Interviewer: The target is a PTS EIIA type-4 domain-containing protein from Elusimicrobiota.

Target sequence: MIKIVISTHGKLAQELVSSAEVVAGKQSNLYVIKKSDNDSLAQMQNKINNLLKNINDEDGTLILTDIIGGSPCNASTPACKSFNTEILSGVNLPMVLSAIFLSKNTKTVSDLAEKVLFDGQKSIINVKKMLLNKIK

Starting binder sequence: DLIEFFDRVAGNAPNLKTPSGYRLAGAGAYHIFRIHHGERVSPRRLADLMRAAARIETEEELRAYIEELKRVVAQ

Predicted structure:
């Protein structure tokens, strides 16, 4: 089963997991890495590498991060050289739910990343426009 | 499998304690339904299911909503 790691600033990853687990219950393949206020980039890299050494395998790991250019994302990119990993930025709750749903039946982490990317983008809707165009 | 996912949502319902929790679970199920089955239903039906999720207040209402999603998937 493909593993899902959520790495963000502050408490965002914990709250995303809490909300996703309200929907789908506890998930054995879902992990959180928290950036503490005092974490350097190197400390974040160590947190990510230590987790992946324990959980990553041929099924792969999808890493969901909050913002491109932030240390959760930047600290994750070296993992692509050493582990079977893919990295997405811009995590939102729909992305976490789709990752949970799709991880059960997706063969490769590369395919999972592209599907979760698509679902995340499709989940973002201009709600006012949708209501005015209505019924479409 | 959509049915398996919906069964997990329903199976977790006894652990939820608030109308807000029930509505979040319904909205999460609706998200997966809309993206992975929504092209098979009319826009009107999708809108009705979206509004129904917003009205969930109890565990029984959540379970009924999930059964409706499963019924639509089985059509």
């Amino acid at each position: 089963m493909i593993k899902i790691v959520i790495s963000t600033h502050g408490k965002l990853a914990q709250e995303l997991v809490s909300s996703a687990e309200v929907v789908a219950g506890k998930q054995s393949n879902l992990y959180v890495i928290k950036k503490s206020d005092n974490d350097s980039l190197a400390q974040m890299q160590n947190k990510i590498n230590n987790l992946l050494k324990n959980i990553n395998d041929e099924d792969g790991t999808l890493i969901l991060t909050d913002i491109i250019g932030g240390s959760p994302c930047n600290a994750s990119t070296p993992a692509c050289k050493s582990f079977n990993t893919e990295i997405l930025s811009g995590v939102n709750l729909p992305m976490v739910l789709s990752a949970i749903f799709l991880s059960k039946n997706t063969k490769t982490v590369s395919d999972l990343a592209e599907k979760v990317l698509f679902d995340g983008q499709k989940s973002i809707i201009n709600v006012k426009k949708m209501l005015l165009n209505k019924i479409k | 499998d959509l049915i398996e996912f919906f069964d997990r949502v329903a199976g977790n319902a006894p652990n939820l304690k608030t109308p807000s929790g029930y509505r979040l679970a319904g909205a999460g199920a609706y998200h997966i339904f809309r993206i992975h089955h929504g092209e098979r239903v009319s826009p009107r039906r999708l809108a009705d299911l979206m509004r129904a999720a917003a009205r969930i207040e109890t565990e029984e209402e959540l379970r009924a909503y999930i059964e409706e999603l499963k019924r639509v998937v089985a059509q």

Designer: Every structure and binding outcome here is computed rather than measured.

Interviewer: Going by predicted affinity, is the binder mutant with F5->L and P43->T worth making?

Designer: No, it is predicted to bind far worse. F5, in the binder's first helix, rests against target A24 and F101, while P43 has no stable contact. The mutant cannot be placed reliably on the target. Losing the aromatic ring is a plausible cause, but the swaps come together.

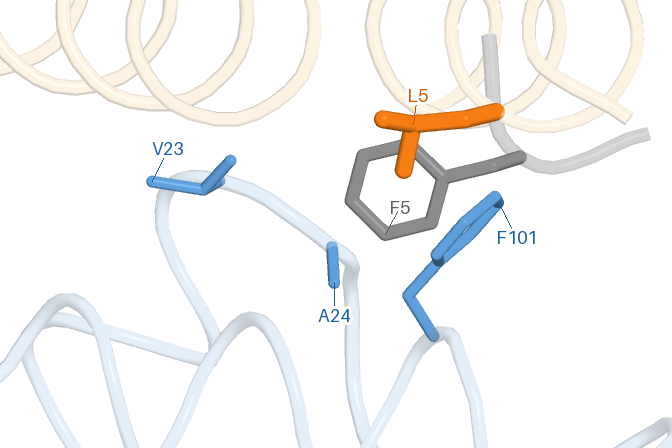
F5->L near target V23, A24 and F101, with the old side chain gray, the new one orange and target residues blue. Dashes in these pictures mark polar contacts in a single prediction; the description keeps to bonds found in a majority of the models.

Interviewer: How does R8->K with A29->V compare with the parent sequence?

Designer: It is predicted to bind more weakly. Lysine keeps a positive charge near target K104, and valine, like alanine, only grazes target V23. Binder P43 gains contact with target K134, but these contacts don't explain the decline.

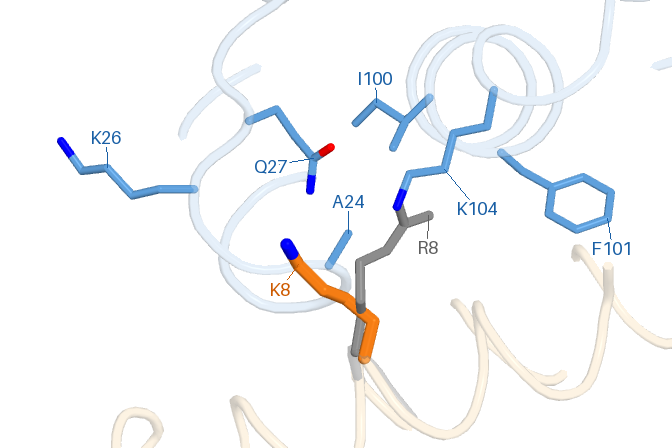
R8->K beside target Q27, F101 and K104.

Interviewer: In the model, do F5->Q and V9->A tighten or loosen the complex?

Designer: They loosen the modelled complex greatly, and no dependable binding arrangement emerges. F5 covers target A24 and F101, and V9 meets target V23. A polar amide and a small methyl group are probably poor replacements against that nonpolar surface.

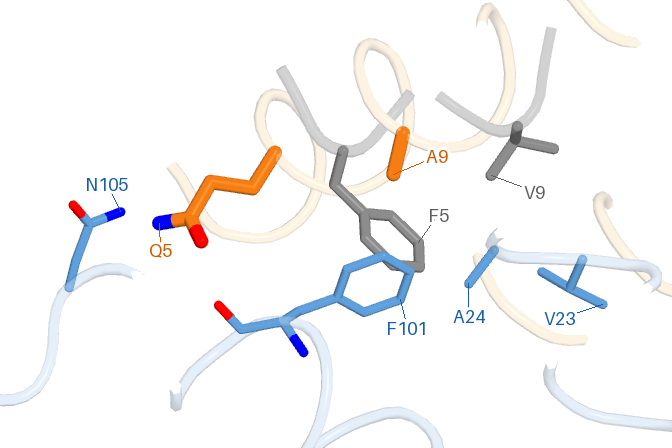
F5->Q and V9->A near target V23, A24 and F101.

Interviewer: Is the mutant with D1->S and R8->Q expected to be a stronger binder?

Designer: Yes, it is predicted to be stronger, and it becomes the parent sequence. Position 1 skims target F101 and N105 either way. Neutral Q8 lies lightly against target A24, Q27 and K104, without arginine's like charge beside that lysine. Relieved repulsion may help, though neither swap is isolated.

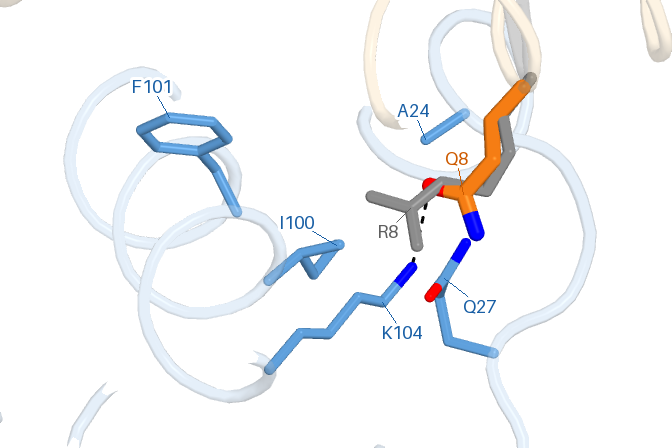
R8->Q among target A24, Q27 and K104.

Interviewer: What does F5->Y do to the interaction?

Designer: It loosens the modelled interaction sharply. Tyrosine still meets target F101 but loses A24, and binder I32 loses target L97. With only a hydroxyl added, I infer that this spot is particular about both shape and polarity.

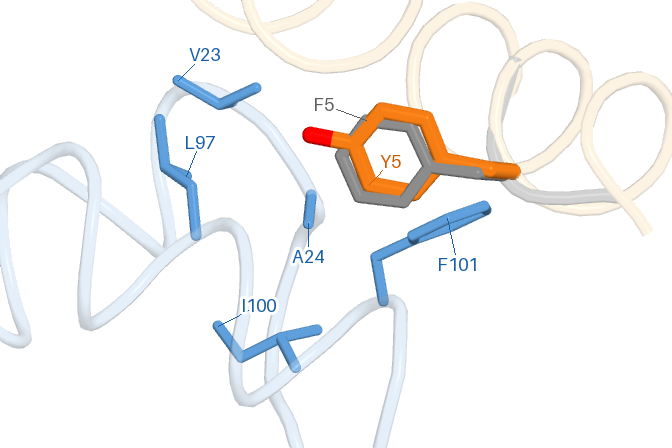
F5->Y near target A24, L97 and F101.

Interviewer: Does V9->A alone gain or lose affinity in the model?

Designer: It loses a great deal of predicted affinity. Valine sits against target V23, which alanine hardly reaches. The two missing methyl groups appear to supply important hydrophobic packing.

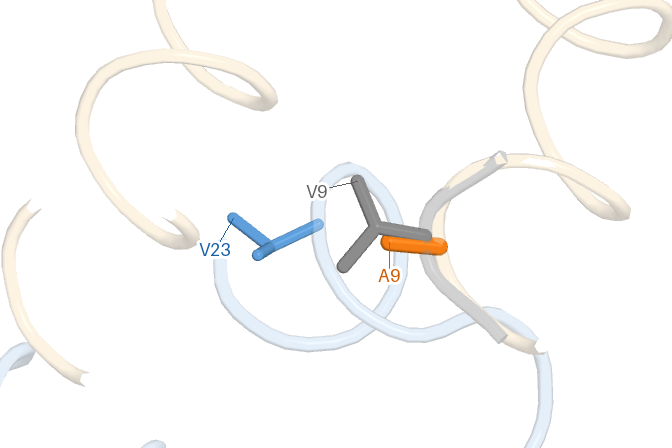
V9->A facing target V23.

Interviewer: Would H31->Q with I35->L be worth synthesizing?

Designer: Likely yes. Predicted binding improves, and both swaps enter the parent sequence. In the second helix, Q31 keeps contact with target P94 but gives up histidine's contact with L97 and its hydrogen bonds to S98 and the P94 backbone. L35, like isoleucine, lies against target D119 and K122. Binder I32 gains target S98, while binder R34 loses its hydrogen bond to the target K122 backbone. A better fit may outweigh the lost bonds, but the contacts don't settle it.

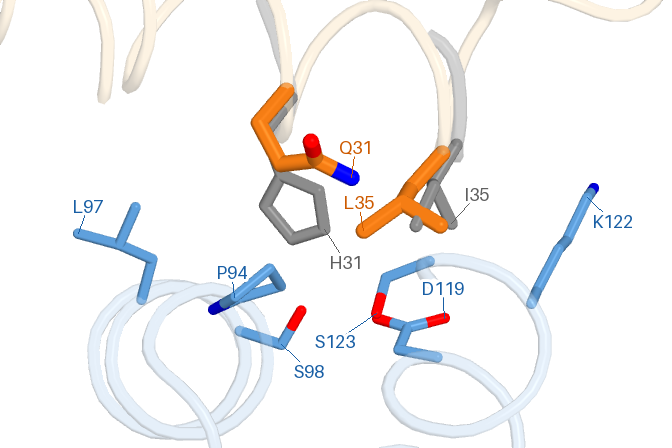
H31->Q and I35->L near target P94, S98, D119 and K122.

Interviewer: Describe how Q8->R with M50->R binds relative to the parent sequence.

Designer: Much more weakly, in the prediction. M50, in the third helix, rests on target M130, and arginine loses that contact. R8 turns up near target K122, I125 and M130, away from Q8's neighbors around K104, suggesting that the binder has shifted. Binder I32 and R34 also lose target S98 and I125, respectively.

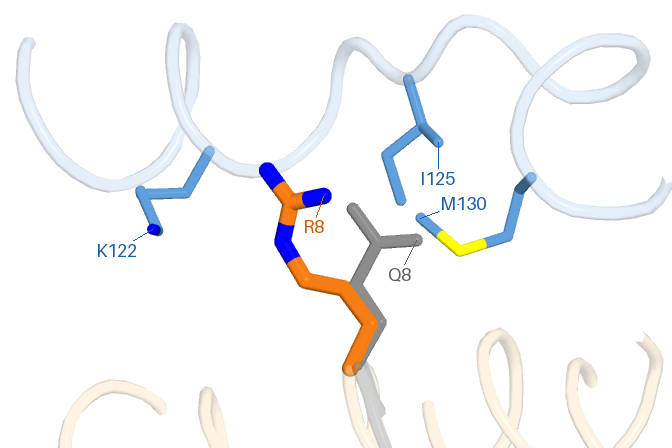
Q8->R near target K122, I125 and M130, with the old binder laid onto the new pose.

Interviewer: Do A29->M and L35->E make the modelled complex tighter or looser?

Designer: Far looser, as modelled. Position 29 still only brushes target V23. E35 gains a hydrogen bond to target S98, but loses leucine's contact with K122 and puts a negative charge against D119, a likely source of repulsion. Binder F5 also loses target A24, and binder L24 loses target V23.

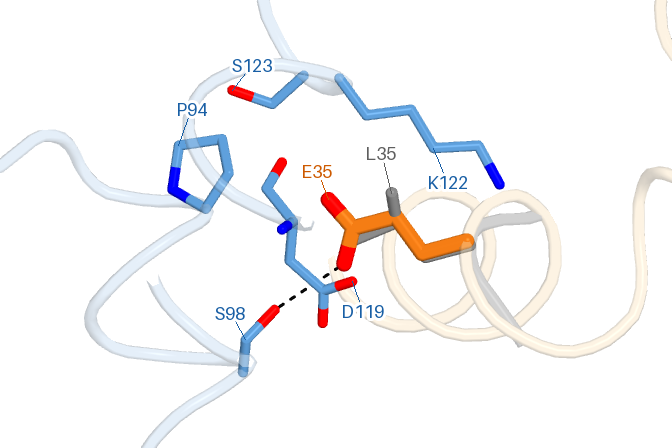
L35->E near target S98, D119 and K122.

Interviewer: Is S1->D with L35->I expected to give a stronger binder?

Designer: No, a weaker one is predicted. Position 1 stays at the fringe of target F101 and N105. I35 keeps target D119, but trades packing against K122 for a hydrogen bond from its own backbone. Leucine's shape may fit better, though the returning aspartate could also matter.

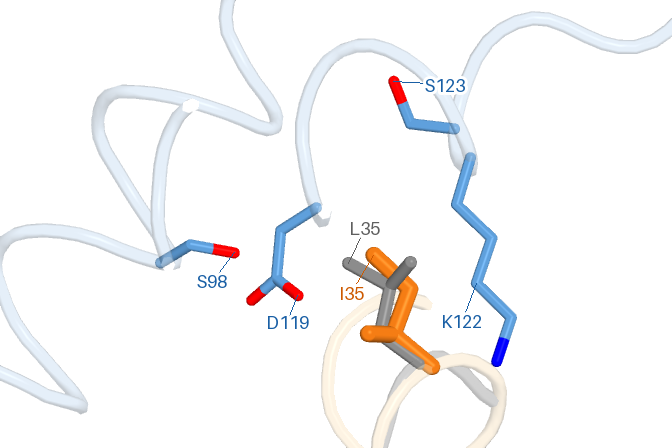
L35->I beside target D119 and K122.

Interviewer: Say what F5->A with L35->E does to the interaction.

Designer: It loosens the predicted interaction severely, leaving no trustworthy placement. Alanine removes the ring that meets target A24 and F101, and glutamate brings an acid to the position facing target D119. Either could be responsible.

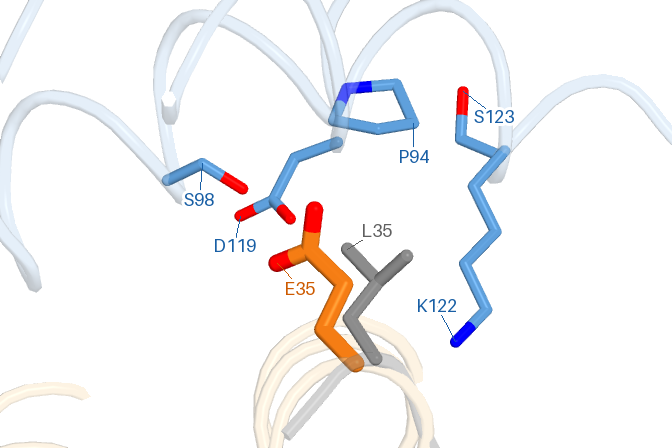
L35->E near target S98, D119 and K122, with the mutant laid onto the earlier design's pose.

Interviewer: Tell me whether A74->R gains or loses computed affinity.

Designer: Neither; predicted affinity is about the same, so the parent sequence stays. This fourth-helix position makes no lasting target contact with either side chain. Binder L24 loses target V23, with little apparent cost here.

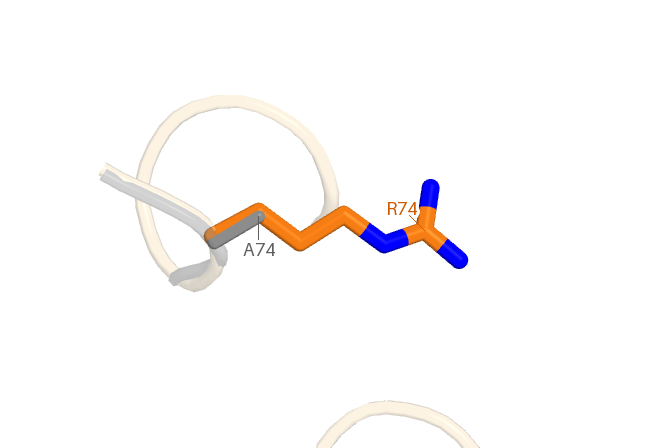
A74->R, with no target residue close enough to draw.

Interviewer: If I want higher predicted affinity, is G21->Q worth making?

Designer: Yes, it is predicted to bind better, and it joins the parent sequence. Glycine in the second helix scarcely reaches target V22, whereas glutamine settles against it. The added packing is a likely reason, and glutamine also favors a helix more than glycine does.

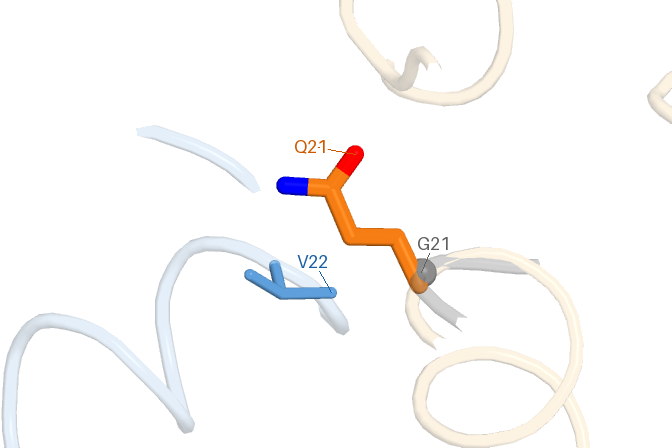
G21->Q beside target V22.

Interviewer: How does L16->R with L24->V bind by comparison?

Designer: Far more weakly, according to the model. In the loop, R16 keeps leucine's contact with target V22 and adds a hydrogen bond to its backbone. Binder L24 spans target S19, V22 and V23, but valine retains only V22. The shorter reach may contribute, although the arginine cannot be ruled out.

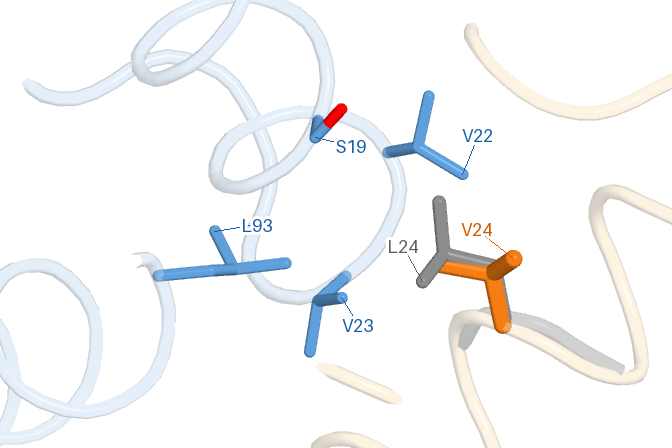
L24->V near target S19, V22 and V23.

Interviewer: In the model, does L24->D with R51->E tighten or loosen things?

Designer: It loosens the computed complex. Aspartate loses target S19 and makes only glancing contact with V22 and V23, nonpolar partners ill suited to a charge. E51 removes a like charge near target K134 but forms no steady contact of its own.

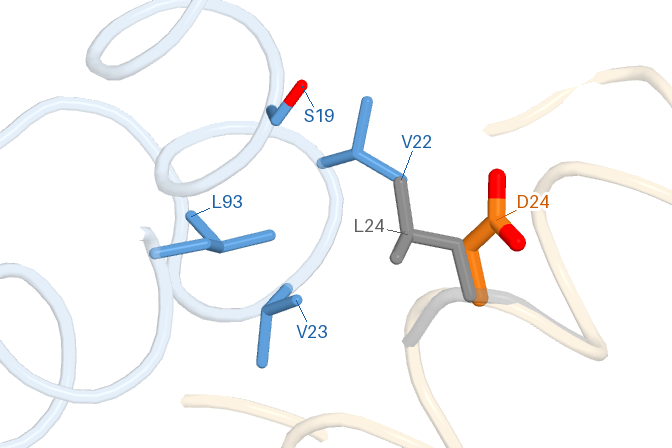
L24->D near target S19, V22 and V23.

Interviewer: Is the mutant with Q21->M and L24->I predicted to be stronger?

Designer: No, it is expected to be weaker. Methionine preserves contact with target V22. Isoleucine loses target S19 and hardly meets V22 and V23, while binder N12 loses target A24. Position 24 may need leucine's shape as well as its hydrophobicity, though the swaps aren't separated.

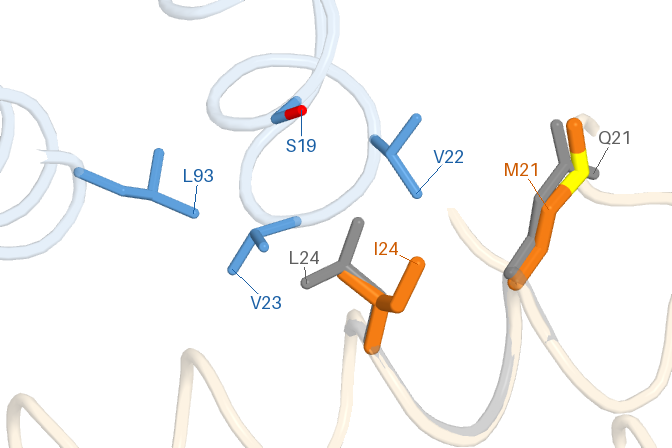
Q21->M and L24->I near target S19, V22 and V23.

Interviewer: What happens to the interaction with L2->Y?

Designer: It loosens in the prediction. Both side chains lie against target F101, so the contacts don't explain the loss. An aromatic partner for F101 is evidently no automatic improvement.

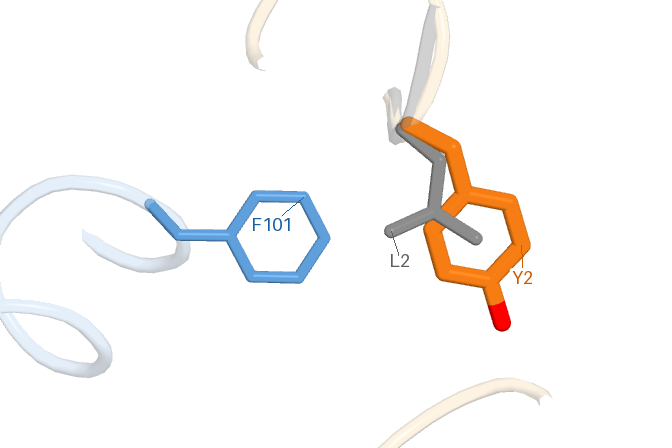
L2->Y beside target F101.

Interviewer: Does R51->L gain predicted affinity or lose it?

Designer: Neither; computed affinity is essentially unchanged, and the swap isn't kept. Leucine removes the positive charge near target K134 and only grazes it. That repulsion appears to cost little.

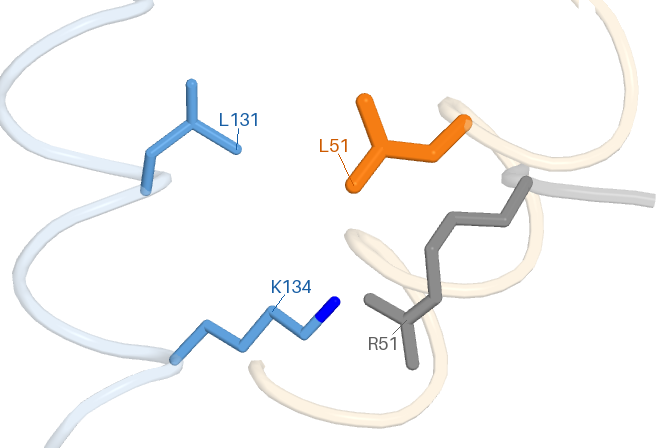
R51->L near target L131 and K134.

Interviewer: Is Q31->H with R34->I worth synthesizing?

Designer: No, it is expected to bind worse. Histidine keeps target P94 and adds S123, without recovering its earlier hydrogen bonds. I34 loses arginine's light contact with target I125 and M130, and binder I32 loses target S98. Either swap could account for the decline.

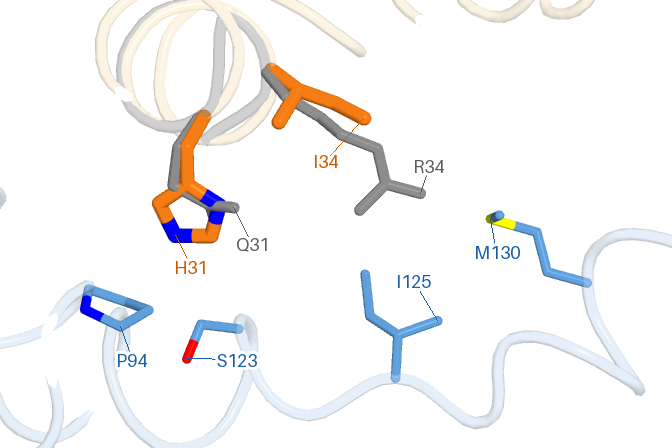
Q31->H and R34->I near target P94, S123, I125 and M130.

Interviewer: Which design comes out best overall?

Designer: The one carrying D1->S, R8->Q, G21->Q, H31->Q and I35->L. It is predicted to bind far better than the start, with a confidently modelled interface.

Final binder sequence: SLIEFFDQVAGNAPNLKTPSQYRLAGAGAYQIFRLHHGERVSPRRLADLMRAAARIETEEELRAYIEELKRVVAQ

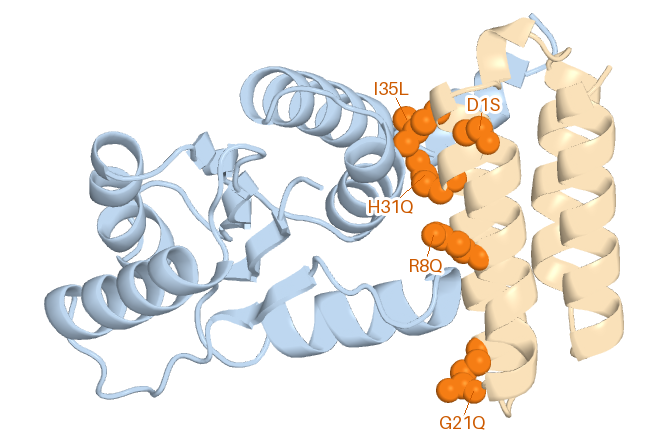
The final complex, with the target pale blue, the binder pale orange and side chains that differ from the start as orange spheres.

Interviewer: What does this target want from a binder?

Designer: The predictions favor close, largely nonpolar packing around target V22, V23, A24 and F101. On the binder, that means phenylalanine at 5, valine at 9 and leucine at 2, each supported by a single swap. Glutamine at 21 improves on glycine against target V22, and paired swaps point to leucine at 24.

Along target P94 to L102 and D119 to K122, the favored design uses binder Q31, I32, L35 and H36. Binder L16 meets target V22, and binder M50 meets target M130. Binder N12 hydrogen-bonds to the backbone of target E21 and V22, and H36 to target D119, though neither is varied here.

The predictions lean toward a neutral residue at binder position 8, near target K104, and against an acid at 35, near target D119, although both lessons come from paired swaps. They argue against shrinking V9, adding a hydroxyl to F5 or putting a charge at 24, and against assuming that an extra hydrogen bond makes up for lost packing.